Side-chain replacements in a minibinder for Pancreas/duodenum homeobox protein 1

The target was Pancreas/duodenum homeobox protein 1, from Thermodesulfobacteriota.

Target sequence: MDENWVKSLLPKERVNEFFEAFYFGEEPAYYLELGLREWKPEEGKIVLELRLSARPGKCLVCNLTSGLPPVLKKHPILNLKGIVEDVMKKLGNEYKLESWDLGWTEQLNHDLHVIPLIINVSKI

Starting binder sequence: DYMLKGLNPSQKRDALRIVRELRELVGDDGKSGRESLRIAREILRKMEALLDKIPSYETRERLAPVYSFISRAILKYERRAAEEAARQ

Modelled complex:
Amino acid sequence: MDENWVKSLLPKERVNEFFEAFYFGEEPAYYLELGLREWKPEEGKIVLELRLSARPGKCLVCNLTSGLPPVLKKHPILNLKGIVEDVMKKLGNEYKLESWDLGWTEQLNHDLHVIPLIINVSKI
Amino acid sequence: DYMLKGLNPSQKRDALRIVRELRELVGDDGKSGRESLRIAREILRKMEALLDKIPSYETRERLAPVYSFISRAILKYERRAAEEAARQ
């Protein structure tokens, strides 16, 4: 699966619009990108990542990234449901969506946190 | 106003109730962080239920500022509740 295609599901313009709404015009502490962790639909699982990388001199922990998953899941501008739907369109009609959710924030290092987007599928 | 554009009367009532509850929560200095968090999460659940009834992305997007406000309140109250627990 092409990493660039996955990245395109959350374009920079939509991220900027999300930051404007979520932080009320204040500069956010991080950059946000969508990435690919795992593409195994034949095993029933696709995992994408919301990747939060610290802006220069900023602190991800101080900006409460560990609490984000429950409040991001249904955010209207991020539209994670729409991203999942686009993944299902890419898979084709031989797969159906069983469930999806955000996992908990993983603190890979001080400057990089990830939130897994877990997509469970089955072959029809 | 613009936030309510595209909502039917029941959805408008729900949106306005959510905003009122949110204003009452943030205007009340007497609650603990834990109690404020509980109330903020209940308000988020109501917002999520409202969004589930709105099929149009454009209409749901107009509610993003309120959703974001609720989300930011939850993050703040989580921190406050944790600080209160650490002092116990």

All structures and outcomes were computed rather than measured, with each predicted complex scored at its interface.

The first mutant changed binder Tyr57 to Val and Ser68 to Trp, both in helix 3, and was predicted to bind far more weakly. Tyr57 had rested against target Asn79, while Ser68 had hydrogen-bonded to target His75 and the backbone of target Ala21. No reliable binding arrangement emerged, perhaps because tryptophan overfilled the serine's space. The starting design remained the parent sequence.

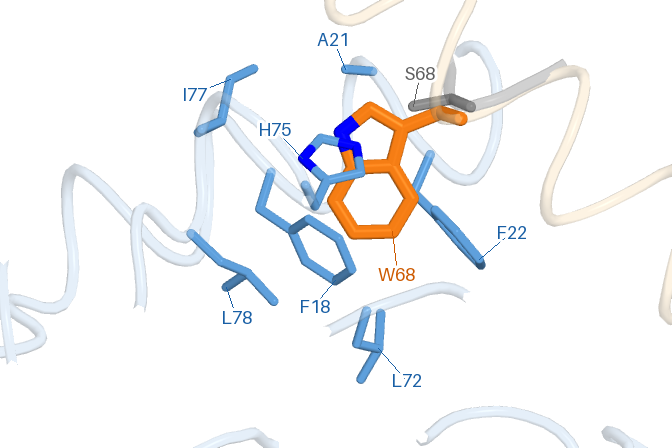
Ser68 to Trp is laid onto the parent pose near target Ala21, Phe22 and His75, with the old side chain gray, the new one orange and target residues blue. Only one of the repeated predictions is pictured each time, with dashes for its possible hydrogen bonds; the discussion ignores those that don't recur across predictions.

Changing Arg60 to Met, Glu61 to Leu and Phe69 to Ile gave a mutant that underperformed in silico. Leu61 removed a negative charge near target Glu17 and lay against target Pro76 and Ile77. Ile69 still met target Phe24, and Met60 stayed peripheral. Binder Tyr57 gained a hydrogen bond to the target backbone while binder Tyr67 lost one, so the contacts did not readily explain the decline.

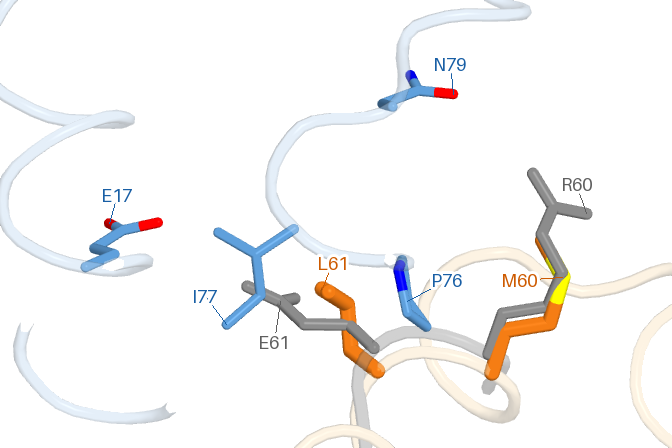
Glu61 to Leu and Arg60 to Met are shown with target Glu17, Pro76, Ile77 and Asn79.

Leu51 to Trp with Ser68 to Val was predicted to diminish binding greatly. Leu51, in helix 2, had touched target Pro76, but the mutant could not be placed with confidence. Valine lacks serine's hydroxyl and tryptophan adds bulk, so either might have been responsible.

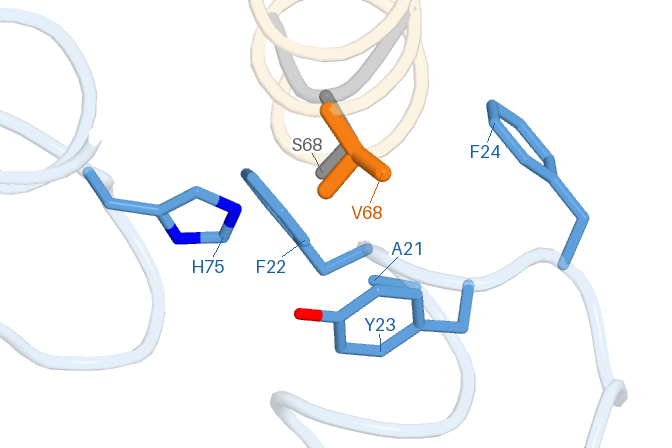
Ser68 to Val is overlaid on the parent pose beside target Ala21, Phe22 and His75.

The mutant carrying Glu48 to Leu and Glu78 to Asp was far inferior by the score. Glu48, in helix 2, had lain against target Lys74, whereas Glu78 only grazed target Gly67. The new placement was uncertain, though losing an acid beside a lysine was a plausible cost.

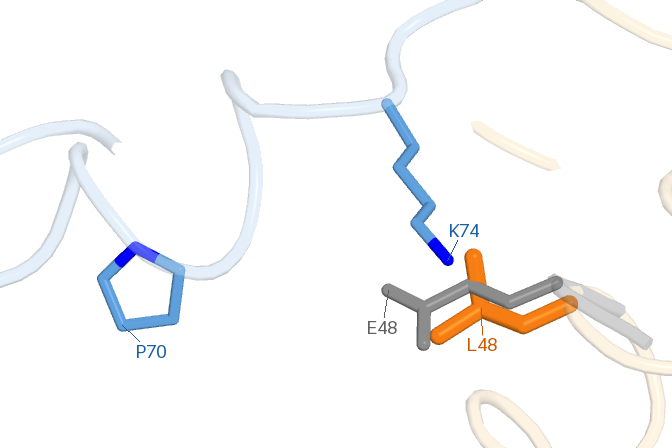
Glu48 to Leu is shown near target Pro70 and Lys74.

With Arg72 to His and Glu78 to His, the binder underperformed heavily in silico. His72 kept arginine's contacts with target Phe22 and Tyr23, adding target Phe24 and a hydrogen bond to the target backbone. His78 remained marginal. Binder Ala64 lost its contact with target Pro76, but little else accounted for so large a drop.

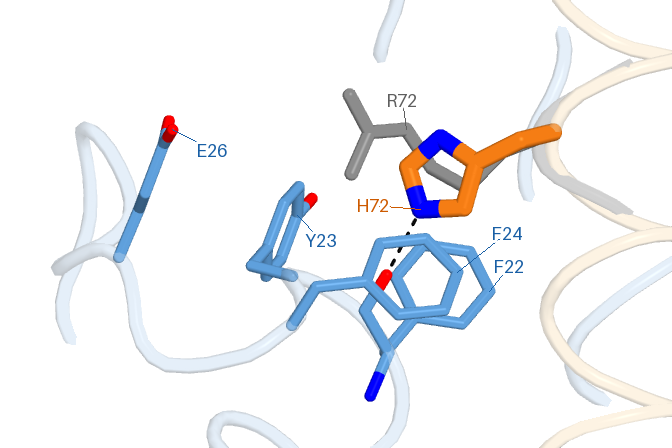
Arg72 to His appears beside target Phe22, Tyr23 and Phe24.

Much weaker binding was predicted for Ala64 to Leu with Leu75 to Ile. Along helix 3, Ala64 had fitted against target Pro76 and Ile77, and Leu75 against target Phe22, Leu64 and Gly67. The mutant had no dependable pose, and crowding at binder position 64 was one possible cause.

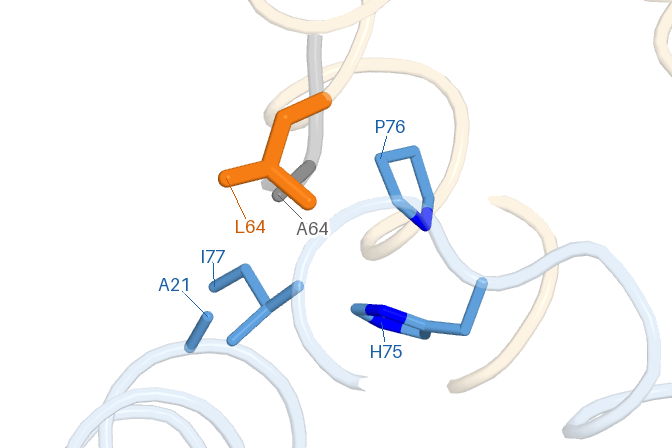
Ala64 to Leu is shown among target Ala21, His75, Pro76 and Ile77.

Leu44 to Val with Glu61 to Ser was also far inferior by the score. Leu44 had only brushed target Pro70 and Val71, and Glu61 had sat near the like-charged target Glu17. Neither contact looked valuable, and the uncertain model offered no explanation.

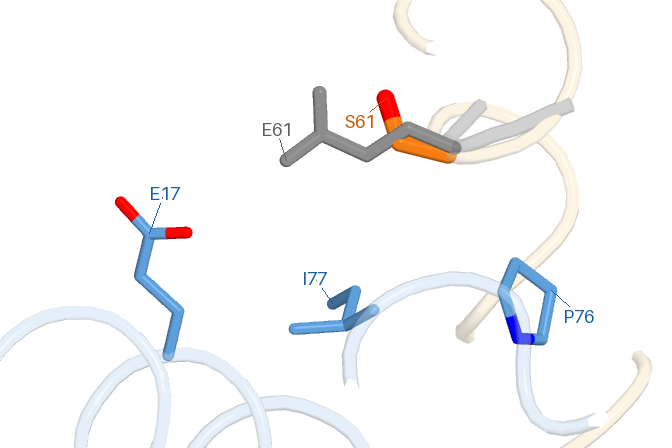
Glu61 to Ser is shown with target Glu17, Pro76 and Ile77.

Changing Arg72 to Leu and Leu75 to Ser was predicted to diminish binding sharply. Both original side chains had leaned on target Phe22. No trustworthy complex resulted, possibly because the shorter replacements covered less of that aromatic patch.

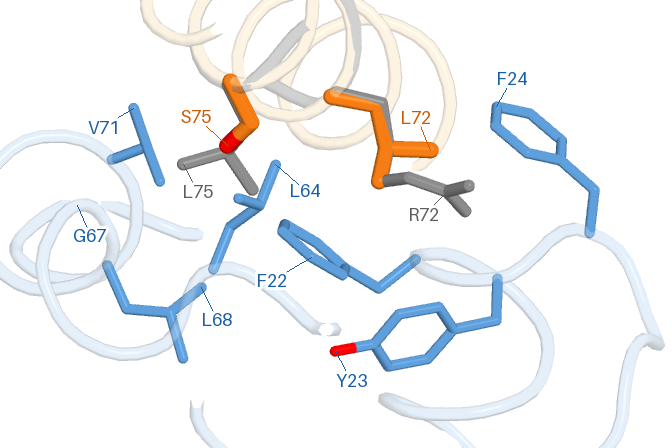
Arg72 to Leu and Leu75 to Ser are laid onto the parent pose near target Phe22, Tyr23 and Leu64.

On its own, Ser71 to Trp greatly underperformed in silico. This helix 3 serine had touched target Phe22 and Val71 and hydrogen-bonded to the latter's backbone. The mutant's position was unresolved, suggesting that this parent sequence could not accommodate the large ring or spare the bond.

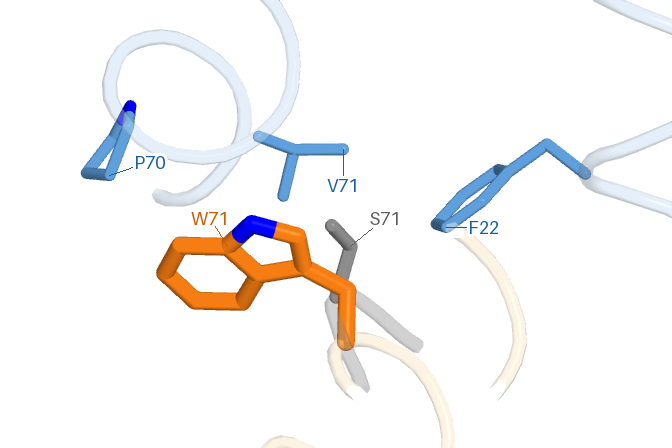
Ser71 to Trp appears with target Phe22, Pro70 and Val71.

The Ala64 to Gly mutant was predicted to bind far more tightly and became the parent sequence. Alanine's methyl group had pressed on target Pro76 and Ile77, which glycine merely skimmed. Binder Tyr57 gained a hydrogen bond to the backbone of target Ile77, and binder Glu61 now touched target Glu17. Removing the methyl may have let the helix settle more favorably, even though binder Asp52 lost its salt bridge to target Lys74 and binder Tyr67 its hydrogen bond to target Val71.

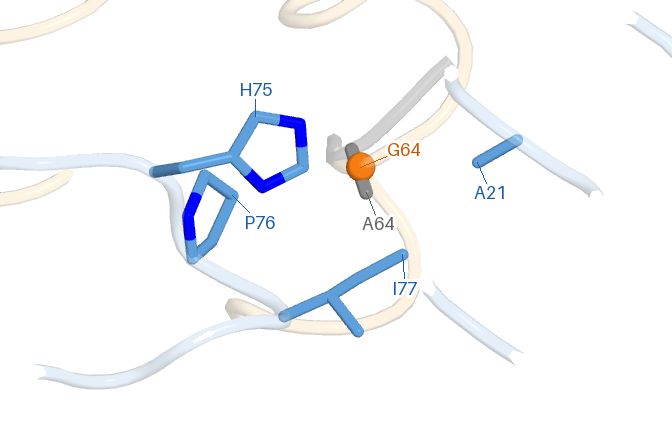
Ala64 to Gly is shown among target Ala21, His75, Pro76 and Ile77.

Gly64 to Ile was predicted to bind much more weakly than this new parent sequence. Where glycine had lain close to the target loop from His75 to Ile77, a branched side chain left no convincing pose, consistent with very limited room.

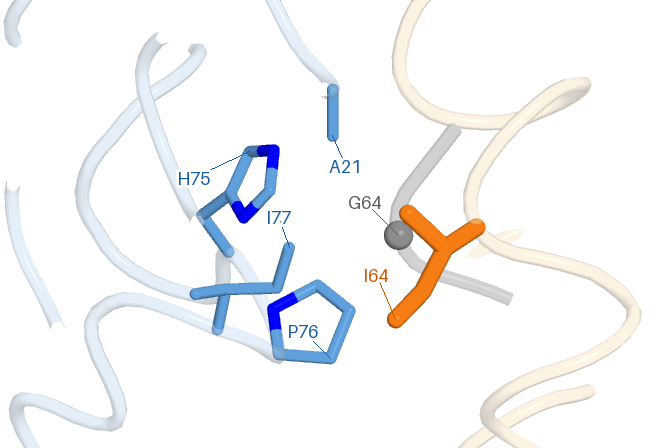
Gly64 to Ile is shown facing target Ala21, His75, Pro76 and Ile77.

Glu61 to Arg with Glu78 to Lys left predicted binding essentially unchanged and was not kept. Arg61 turned a like-charge pairing with target Glu17 into a salt bridge and reached target Ile77, while Lys78 made no lasting contact. Losses elsewhere may have offset the bridge, as binder Ser71 and Leu75 left target Phe22 and binder Ile74 left target Val71.

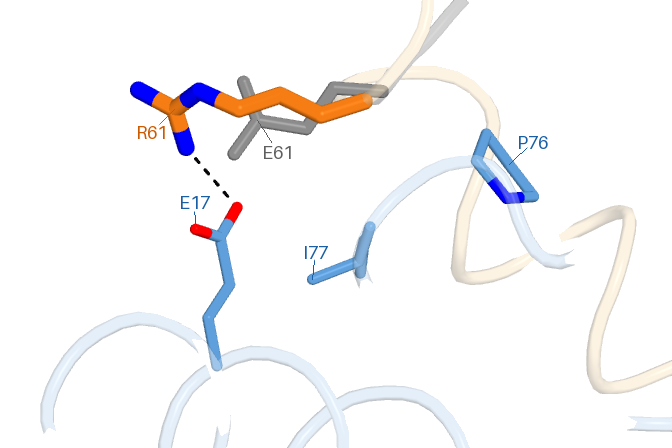
Glu61 to Arg appears with target Glu17, Pro76 and Ile77.

The single replacement Ser68 to Asn was far inferior by the score. Serine had nestled against target Phe22 and hydrogen-bonded to target His75. Asparagine can also form hydrogen bonds, so the lack of a reliable pose pointed toward size or geometry as the problem.

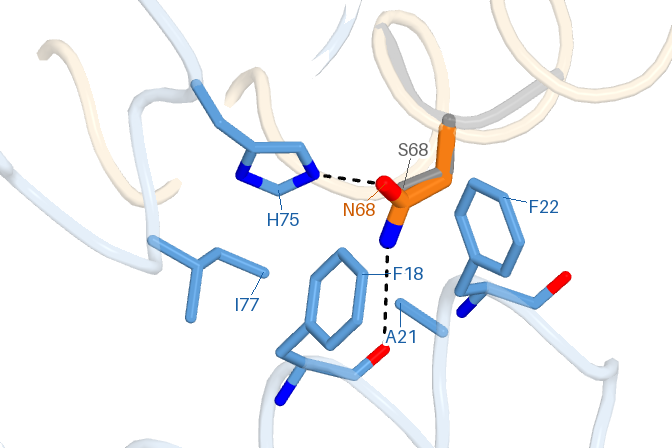
Ser68 to Asn is shown near target Ala21, Phe22 and His75.

Tyr57 to Gln with Glu61 to Arg was predicted to boost binding, and both entered the parent sequence. Gln57 stayed against target Asn79, with its hydrogen bond shifting from the backbone of target Ile77 to that of Pro76. Arg61 again formed a salt bridge with target Glu17, this time without losses elsewhere. Charge complementarity was a likely contributor, although neither replacement was tested alone.

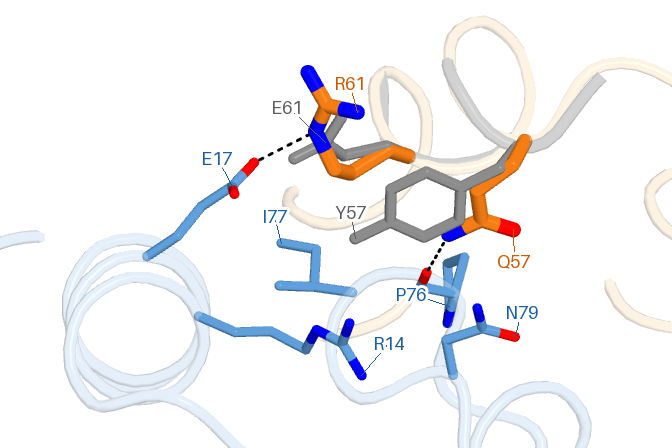
Glu61 to Arg and Tyr57 to Gln are shown with target Glu17, Pro76, Ile77 and Asn79.

Phe69 to Pro underperformed by a wide margin in silico. Both residues touched target Phe24, and binder Leu75 even gained a contact with target Leu68, so the contacts did not explain the result. Proline lacks a backbone amide hydrogen and may have strained helix 3.

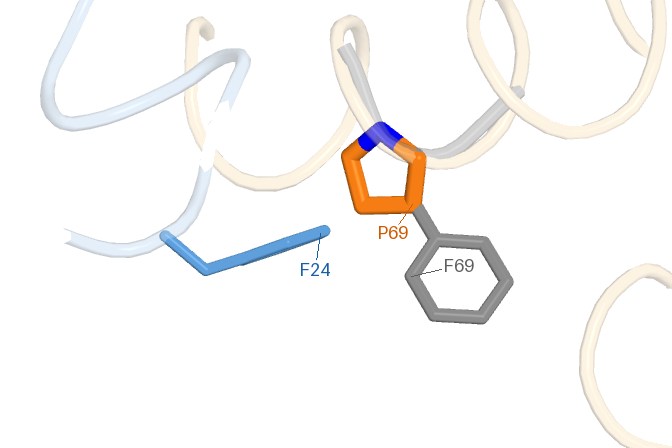
Phe69 to Pro is shown beside target Phe24.

A mutant combining Gly33 to Pro, Gln57 to Tyr and Ser71 to Trp outperformed the parent sequence in silico and took its place. Pro33, in helix 2, had no persistent contact with the target. Tyr57 regained its hydrogen bond to the backbone of target Ile77 and lay against that residue and target Asn79. Trp71 covered target Pro70 and Val71, where serine had met Phe22 and Val71, while binder Arg72, Ile74 and Leu75 gave up some packing. The earlier replacements, perhaps Gly64 especially, may have let the tryptophan fit this time, but the gain could not be assigned to any one change.

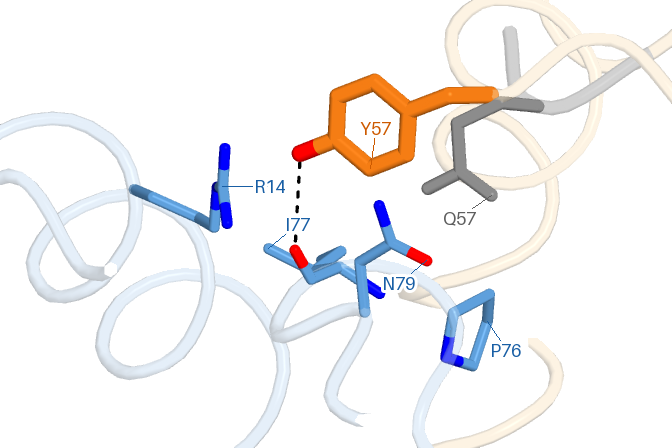
Gln57 to Tyr appears with target Arg14, Pro76, Ile77 and Asn79.

Together, Leu51 to Ile, Leu63 to Ala and Ser68 to Asp were predicted to diminish binding greatly. Ile51 still met target Pro76, and Ala63 stayed at its fringe. Asp68 kept the hydrogen bond to target His75 and added one to the backbone of target Phe22, but binder Tyr57 and Arg72 lost packing against target Ile77 and Phe22, respectively. Burying a charge may have cost more than the new bonding returned.

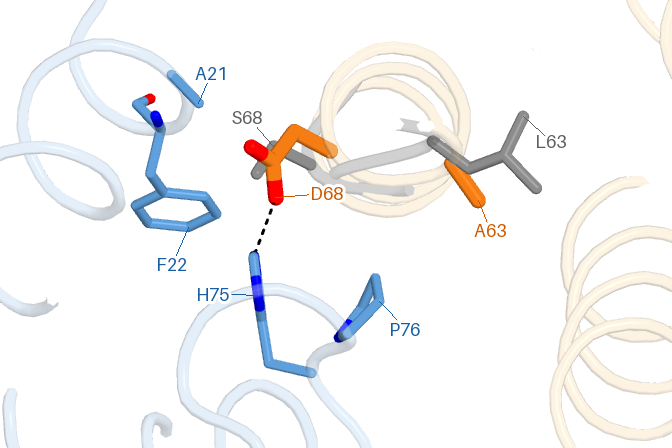
Ser68 to Asp and Leu63 to Ala are shown with target Ala21, Phe22, His75 and Pro76.

Leu63 to Glu with Ser68 to Gln was far inferior by the score. Glu63, like leucine, hardly reached target Pro76. Gln68 stayed against target Ala21 and Phe22 but lost the hydrogen bond to target His75, perhaps being too long to align with it. Binder Arg72 also lost its packing against target Phe22.

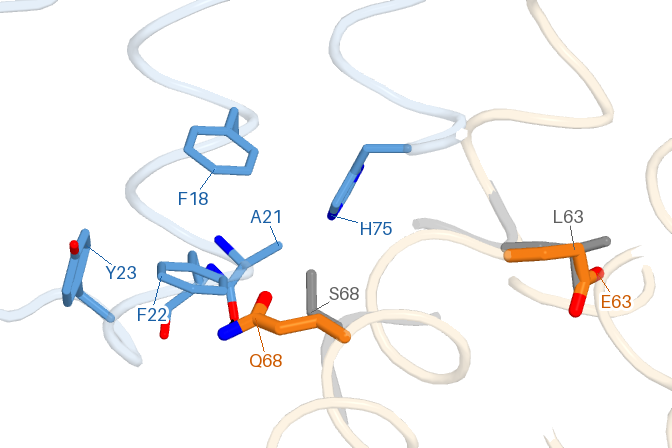
Ser68 to Gln and Leu63 to Glu appear with target Ala21, Phe22 and His75.

The mutant with Tyr57 to Thr, Gly64 to Asn and Ser68 to Glu was predicted to bind far more weakly. The original residues had lined the target loop from His75 to Asn79, and no credible arrangement replaced theirs. Enlarging binder positions 64 and 68 probably contributed, given the earlier single replacements there.

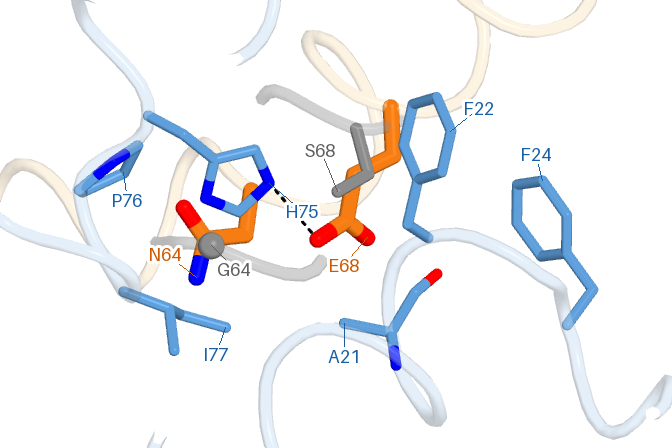
Ser68 to Glu and Gly64 to Asn are shown near target Phe22, His75, Pro76 and Ile77.

The best design overall carried Gly33 to Pro, Glu61 to Arg, Ala64 to Gly and Ser71 to Trp, with Tyr57 restored. It was predicted to bind far more tightly than the starting design, through a confidently modelled interface.

Final binder sequence: DYMLKGLNPSQKRDALRIVRELRELVGDDGKSPRESLRIAREILRKMEALLDKIPSYETRRRLGPVYSFIWRAILKYERRAAEEAARQ

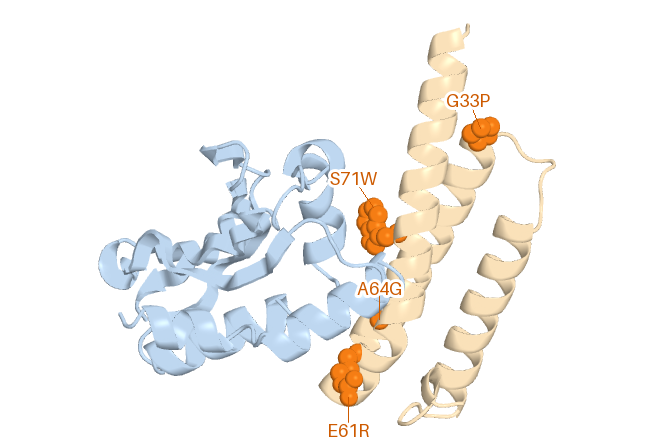
The whole final complex is shown with the target pale blue, the binder pale orange and side chains that differ from the start as orange spheres.

Against this target, the predictions favor a binder whose helix 3 keeps two positions small. These are glycine at 64, facing target Pro76 and Ile77, and serine at 68, hydrogen-bonded to target His75. With less direct support, they favor arginine at binder position 61 opposite target Glu17, and tyrosine or glutamine at 57 to bond with the target loop's backbone. Tryptophan at binder position 71 can cover target Pro70 and Val71, though it was tolerated only alongside other replacements, including Gly64.

The surrounding contacts also appear worth preserving. In the final model, binder Glu48, Leu51 and Tyr67 lay along target Lys74 to Pro76, binder Arg60 hydrogen-bonded to target Asn79, and binder Phe69 and Arg72 covered the patch formed by target Phe22 and Phe24. The predictions disfavor bulk at binder position 64, larger or acidic side chains at 68, and proline at 69 within the binding helix.